# Reading a minibinder's interface with 8-oxo-dGTP diphosphatase

The starting design is a 90-residue minibinder that lays its second and third helices against a bacterial 8-oxo-dGTP diphosphatase. Every complex described here is a computed model, and every binding outcome is a prediction, not a measurement.

Target sequence: MNESAPRHTGSSIIIHDGRGSVLLFLRDDKKEIPYPGMWDLPGGHVEAGETPYRCIVREMMEEIETDVEGCRPFRRYEFRDRTEHVFEMRLELDLERTTLHEGQLLRWFTRGETERTELAYGFNRVLGEWFEAFSG

Starting binder sequence: MSRKTLYEKQAEALKELAEEYLQELKDAGADEEVYNLFLTFVEVLQEWLEVVFRKGSDLEEAYELAVDWLKEYKEDSLKEAEEKKEAAAQ

Modelled complex:
């Protein structure tokens, strides 16, 4: 009997500095995880009994000890493996003082850098759309 | 009007608008998936507006944004429902 993994619901966040850069993290380079060693948007899986909004607030506190309450909804995306709720927040972090509890490293990416980097989970499309909306 | 009263009126108005849009989706024949995704977005907006209230942020601006986002999401949901109906008819 083969039961395919159920689709999941995810939340992710575009933390941006208001000057054209967005925050990404480098995933652990482990064979056991999806997209090993690729750059990714911060976020995670929505748990039972929590909304996508509560999820992203919880995940950011867990992953980087950062309070993102007040982040704005941006868009919902339907991917083959998941429904992804994307939020955005202008928040300039000092990365030398920011704790990272999962993944290898945090980095600010410019628009051009995101366009030249293959991101995990299909997030190139998401960031492309966000940059178009933000530049207005 | 007090800030709390304004928030309560806005939250009720958002709920009423969402109920109107949910009925519109039902009338358009949206399937359970499209309907439930819309419901989830309503919950996100409701929680977001409550946080705006609690943090002392601009409620009038937030409510206008929430109404605009809800309308755009409803229009997208109607389009998705129509596309699914057309695909099923082939």
């Amino acid at each position: 009997m083969n039961e395919s993994a159920p689709r999941h619901t995810g939340s992710s966040i575009i933390i941006h500095d208001g000057r054209g850069s967005v925050l990404l993290f480098l995933r652990d380079d482990k064979k056991e995880i999806p997209y090993p060693g690729m750059w990714d948007l911060p976020g995670g899986h929505v748990e039972a009994g929590e909304t996508p909004y509560r999820c992203i607030v919880r995940e950011m506190m867990e992953e980087i000890e950062t309070d993102v309450e007040g982040c704005r909804p941006f868009r919902r995306y339907e991917f083959r493996d998941r429904t992804e709720h994307v939020f955005e927040m202008r928040l300039e972090l000092d990365l030398e003082r920011t704790t990272l509890h999962e993944g290898q490293l945090l980095r600010w990416f410019t628009r051009g850098e995101t366009e030249r980097t293959e991101l995990a989970y299909g997030f190139n499309r998401v960031l492309g759309e966000w940059f178009e909306a933000f530049s207005g | 009007m007090s800030r709390k009263t304004l928030y309560e009126k806005q939250a009720e108005a958002l709920k009423e608008l969402a109920e109107e849009y949910l009925q519109e989706l039902k009338d358009a024949g949206a399937d359970e998936e499209v309907y439930n995704l819309f419901l989830t977005f309503v919950e996100v907006l409701q929680e977001w507006l409550e946080v705006v209230f609690r943090k002392g942020s601009d409620l009038e601006e937030a409510y206008e944004l929430a109404v605009d986002w809800l309308k755009e999401y409803k229009e997208d949901s109607l389009k998705e429902a129509e596309e699914k109906k057309e695909a099923a008819a082939q």

Helix 2 supplies most of the interface. Its T40, V44, E47 and V51 cover a patch around the target helix bearing P52, Y53 and R54, while its far end reaches a target loop at E69. Helix 3 faces the target strand that includes R72, P73 and R76. Each round makes one mutation in the parent, the best design so far, and only an improvement is carried forward.

## Helix 2 and the target's E69 loop

Round 1 tests R54Y. The binder's R54 forms a salt bridge with target E69, although it also lies near the target's own positively charged R54. The variant is predicted to perform worse than the parent. It has no reliable pose to inspect, but losing a positive charge beside the glutamate is a plausible cause.

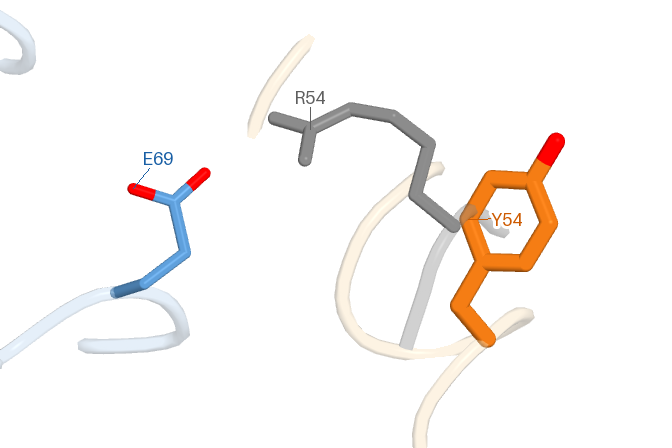
R54Y is shown near target E69, with the old side chain gray, the new one orange and target residues blue. Dashes in these pictures mark polar contacts in a single prediction; the text counts only contacts that most of the models share.

Round 2 makes K55N next door, where the lysine hydrogen bonds to the backbone of target E69. The change is predicted to hurt binding. The variant's placement is uncertain, though asparagine may be too short to keep a bond that this parent uses.

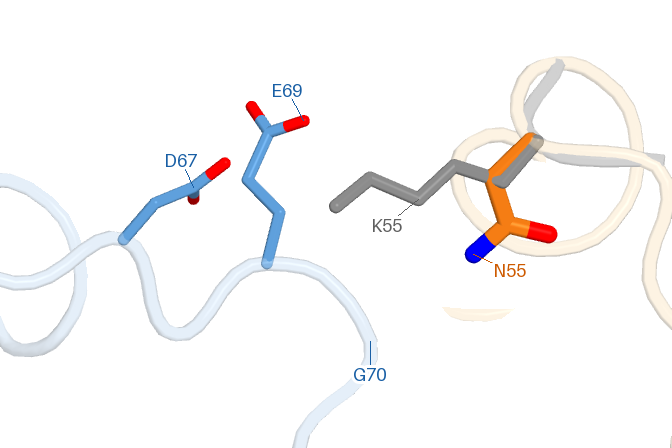
The K55N variant is laid onto the parent's pose beside target D67, E69 and G70.

Round 3 introduces W48Y. The tryptophan hydrogen bonds to the backbone of target C71 and rests against R72 and P73. The modelled interaction benefits, and this variant becomes the parent. Tyrosine gives up that bond but touches target Y53 as well as C71, R72 and P73, suggesting that a smaller ring fits better between the target's helix and strand. Nearby, binder K55 loses its backbone hydrogen bond.

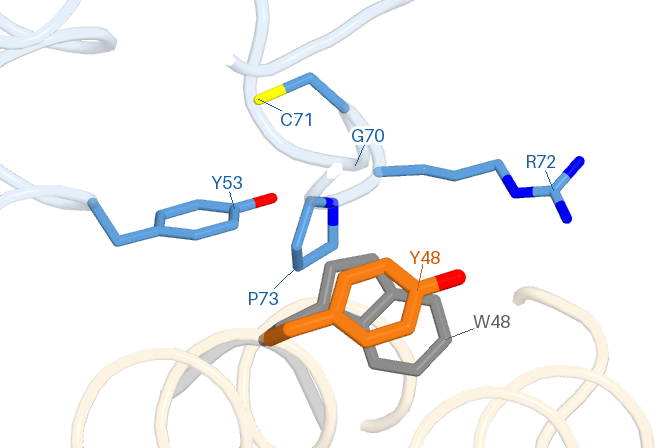
W48Y is shown among target Y53, G70, C71, R72 and P73.

Round 4 tries R54H, again replacing the binder arginine paired with target E69. The variant is predicted to perform far worse than the parent. No dependable pose emerges, but histidine, short and mostly uncharged at neutral pH, probably complements the glutamate poorly.

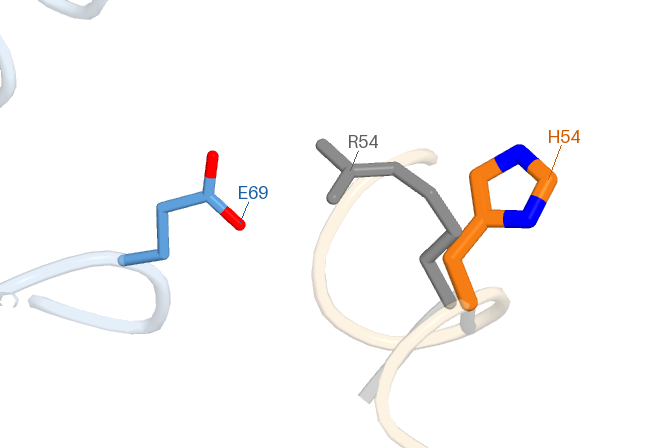
R54H is shown beside target E69.

## Along the target strand from R72 to E78

Round 5 makes Y73D in helix 3, where the tyrosine leans on target R76 and hydrogen bonds to it. The change helps predicted binding greatly and joins W48Y in the parent. Aspartate forms a salt bridge with R76. Binder S77 also gains a hydrogen bond to that arginine, and binder F41 settles against target R75 and R76. The likely gain comes from pairing opposite charges, perhaps aided by the room that removing the ring creates.

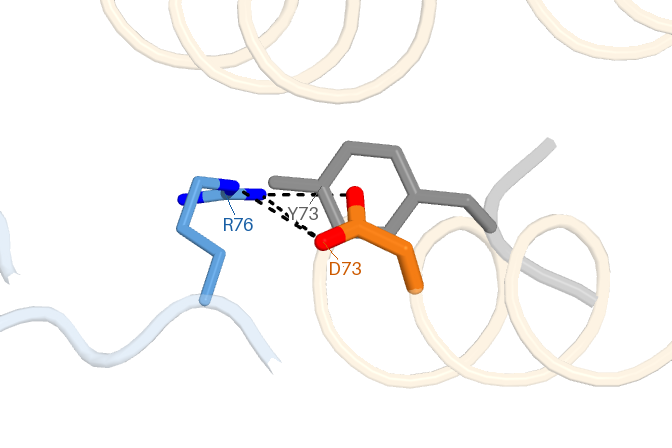
Y73D is shown with target R76.

Round 6 tests L37D in helix 2. The leucine touches target E78, and its backbone hydrogen bonds to target R76. The computed interaction suffers. Aspartate puts a negative charge close to E78, so repulsion is the likely cost. An acid can thus suit one part of this strand and be unwelcome a little farther along.

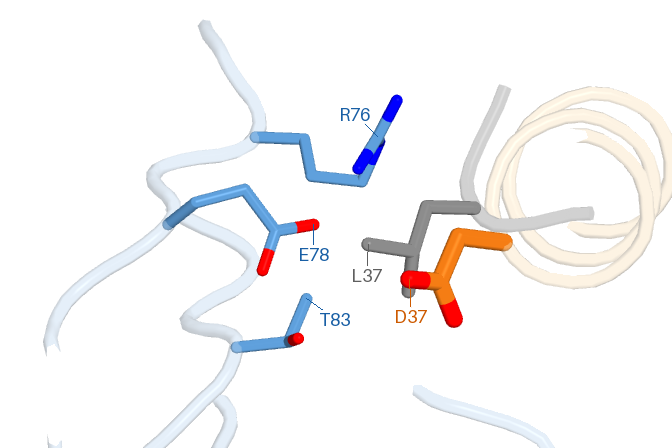
L37D is shown near target R76, E78 and T83.

Round 7 introduces F41Q, replacing the helix 2 ring that lies against target R75 and R76. In the prediction, the variant performs worse than the parent. Glutamine only grazes target R76 and H85, and binder S77 loses its hydrogen bond. A flat aromatic face probably supports the arginine side chains better than a flexible amide does.

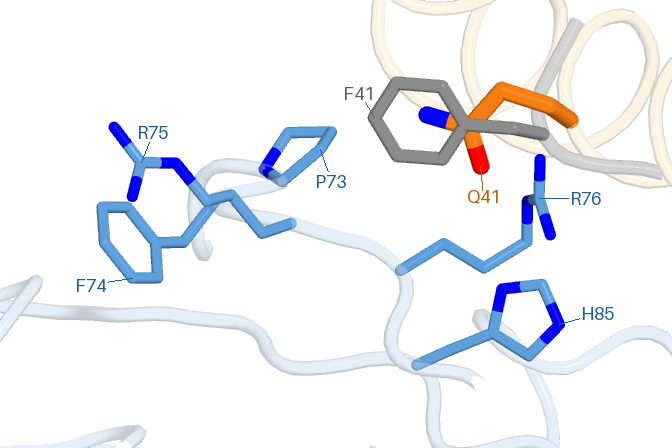
F41Q is shown with target P73, F74, R75, R76 and H85.

Round 8 makes L65E in helix 3, where leucine contacts target R72. The change is neutral for predicted binding, so the parent stays. Glutamate forms a salt bridge with R72, while binder W69 shifts and loses a hydrogen bond to the backbone of target P73. A new charge pair may do little more than repay the cost of shedding water.

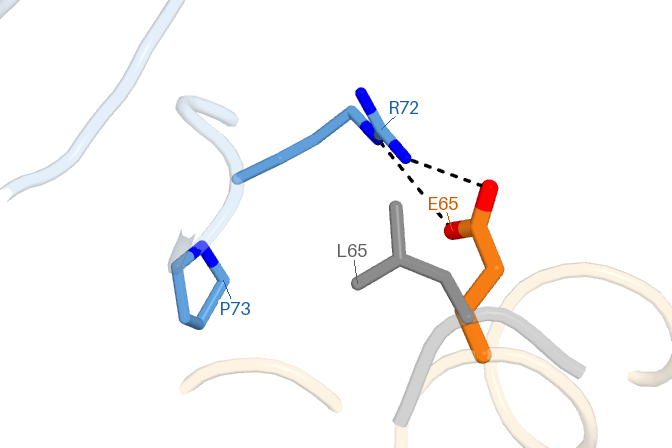
L65E is shown beside target R72 and P73.

Round 9 tries F38L at a helix 2 residue that only brushes target R76. The modelled interaction suffers badly. Leucine makes no lasting contact with the target, binder F41 comes away from target R75 and R76, and binder W69 loses its bond to the target backbone. The direct contacts of F38 cannot explain so large a drop, and its ring may instead hold neighboring binder residues in place.

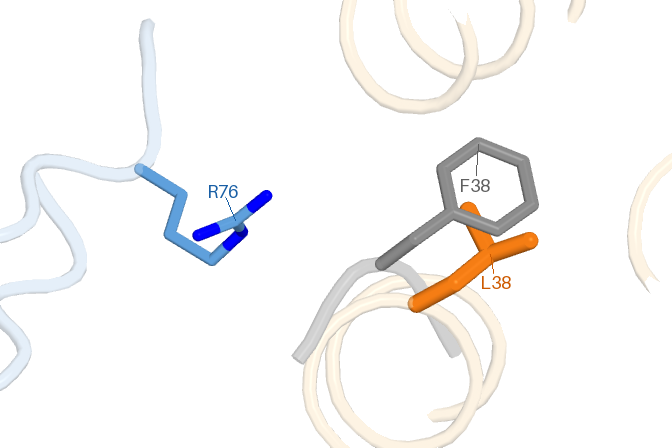
F38L is shown near target R76.

Round 10 tests D73T, replacing the aspartate paired with target R76. The variant is expected to perform worse than the parent. Threonine hardly reaches the arginine, which suggests that this position needs negative charge and that small size alone is insufficient.

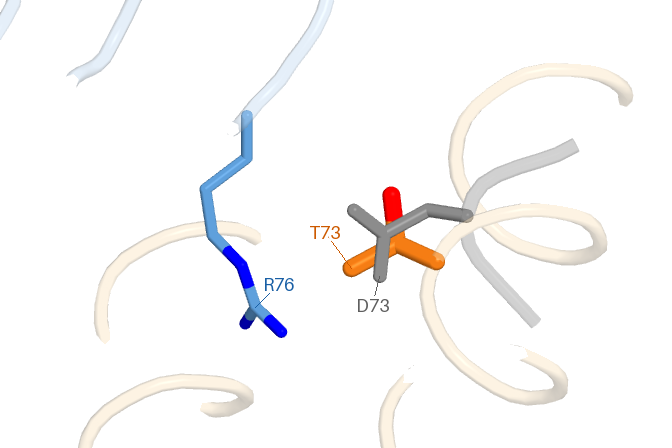
D73T is shown with target R76.

Round 11 makes W69L in helix 3. The tryptophan hydrogen bonds to the backbone of target P73 and touches F74, R75 and F134. The change is predicted to help binding, and the parent becomes W48Y/W69L/Y73D. Leucine rests simply on P73, while binder T40 regains target P52 and binder F41 trades target R75 for H85. A compact nonpolar side chain may suit the proline and let helix 2 seat better, even though it touches less of the target itself.

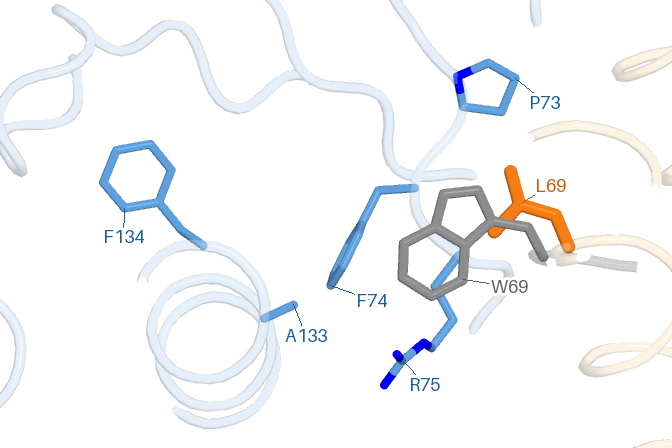
W69L is shown among target P73, F74, R75, A133 and F134.

## The ends of the contact surface

Round 12 introduces E80R, a charge reversal in helix 3. The glutamate pairs with target R76 but also sits near the negative target E78. The predicted interaction is essentially unaffected. Arginine lies against E78, so relief from repulsion may offset the lost salt bridge.

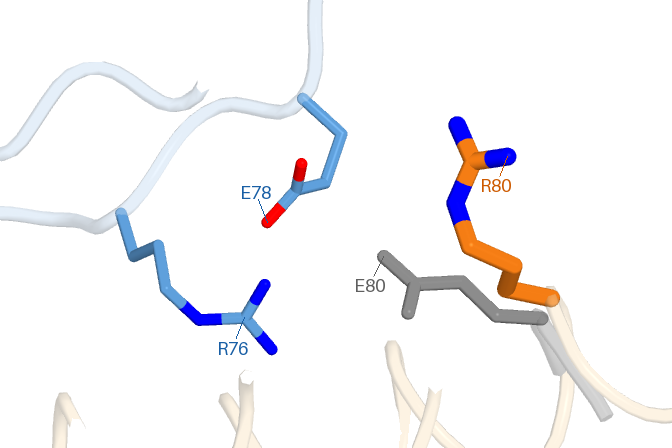
E80R is shown with target R76 and E78.

Round 13 tries L65P at the leucine touching target R72. The variant is predicted to perform on par with the parent. Proline makes no consistent target contact, and binder E61 loses its salt bridge to R72. Since proline also tends to disturb helices, this tolerance suggests that the interface depends little on this spot.

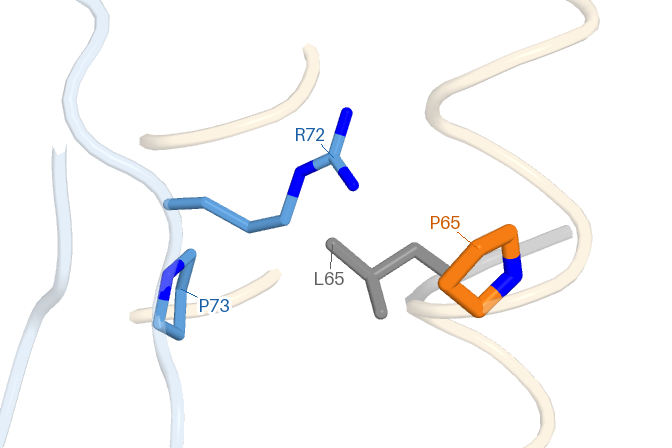
L65P is shown near target R72 and P73.

Round 14 applies K55N to the current parent, whose lysine rests against target E69. This time the change is neutral for computed binding. Asparagine just skims target G70. The contrast with round 2 may arise because the lysine no longer has a backbone hydrogen bond to lose, a reminder that a mutation's effect depends on its parent.

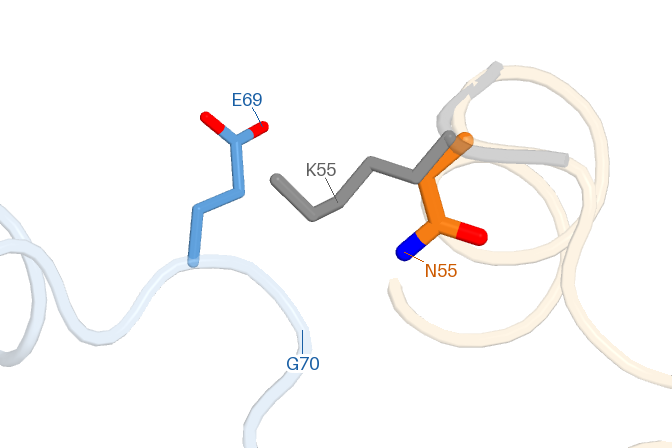
K55N is shown beside target E69 and G70.

Round 15 tests R54K, with the binder arginine still paired to target E69 and close to target R54. The modelled interaction is about unchanged. Lysine holds no stable contact with the target, yet it avoids the penalty seen with tyrosine and histidine in earlier parents. Positive charge in this area may matter more than a particular salt bridge.

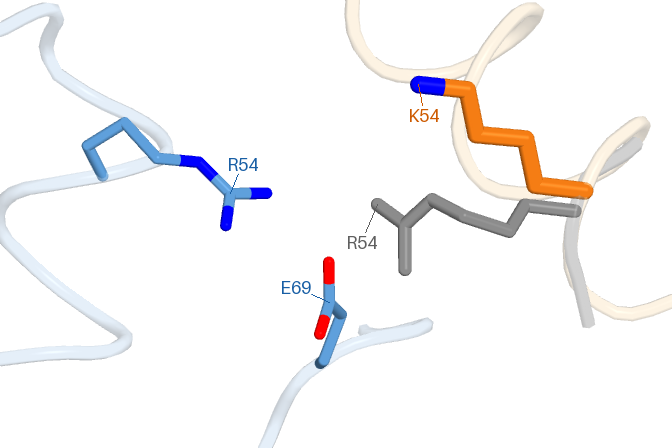
R54K is shown with the target's R54 and E69.

Round 16 makes L65Q, again replacing the leucine against target R72. The variant's predicted performance is level with the parent's. Glutamine keeps that contact, although binder E61 loses its salt bridge. Charged, polar and proline replacements have all been tolerated, so this position appears to contribute little.

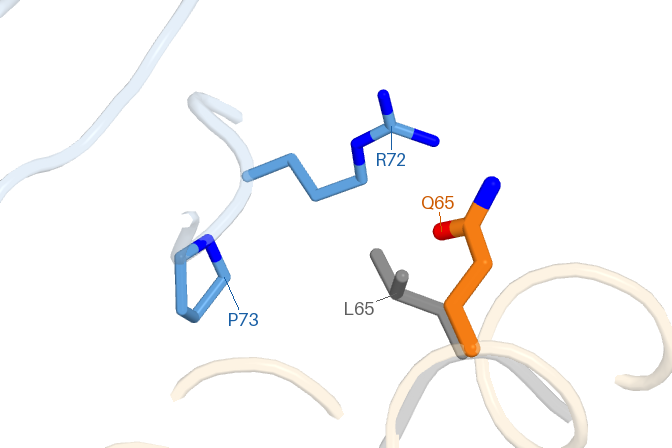
L65Q is shown beside target R72 and P73.

Round 17 introduces L37F, where the leucine now touches target T83. The change is predicted to be neutral for binding. Phenylalanine contacts target E78 instead, probably an even exchange of packing without the repulsion that aspartate brings.

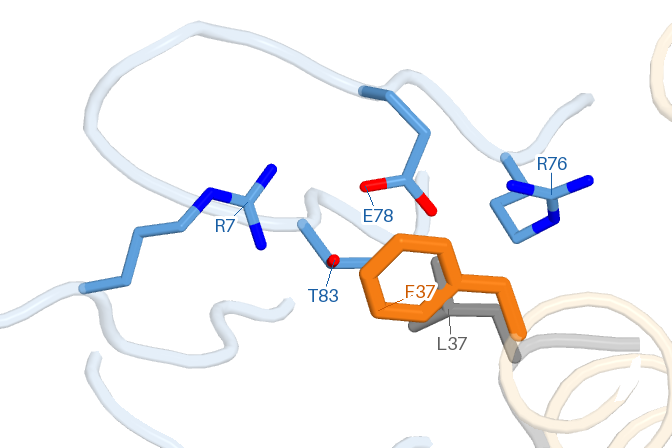
L37F is shown among target R7, R76, E78 and T83.

## The whole interface

The best design is W48Y/W69L/Y73D. It is predicted to bind far better than the start, and its interface is modelled with confidence.

Final binder sequence: MSRKTLYEKQAEALKELAEEYLQELKDAGADEEVYNLFLTFVEVLQEYLEVVFRKGSDLEEAYELAVDLLKEDKEDSLKEAEEKKEAAAQ

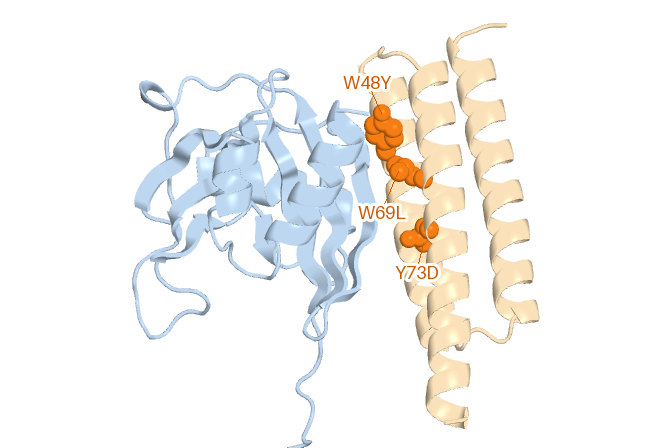
The final complex shows the target in pale blue and the binder in pale orange, with side chains that differ from the start as orange spheres.

The predictions favor a largely nonpolar center over target P52, Y53, P73 and F87, supplied by binder V44, L45, Y48, V51 and L69. Moderate size suits it: tyrosine at 48 and leucine at 69 each outrank tryptophan. Around target R76, they favor aspartate at binder position 73, phenylalanine at 41, and phenylalanine at 38, apparently as support.

Toward the edges, they favor a positive residue at binder position 54, near target E69, and a nonpolar one at 37. Binder positions 65 and 80 tolerate the replacements tried, while tolerance at 55 depends on the parent. The changes to avoid in the binder are an acid at 37 beside target E78, loss of the charge at 54 or 73, and removal of the aromatic ring at 38 or 41.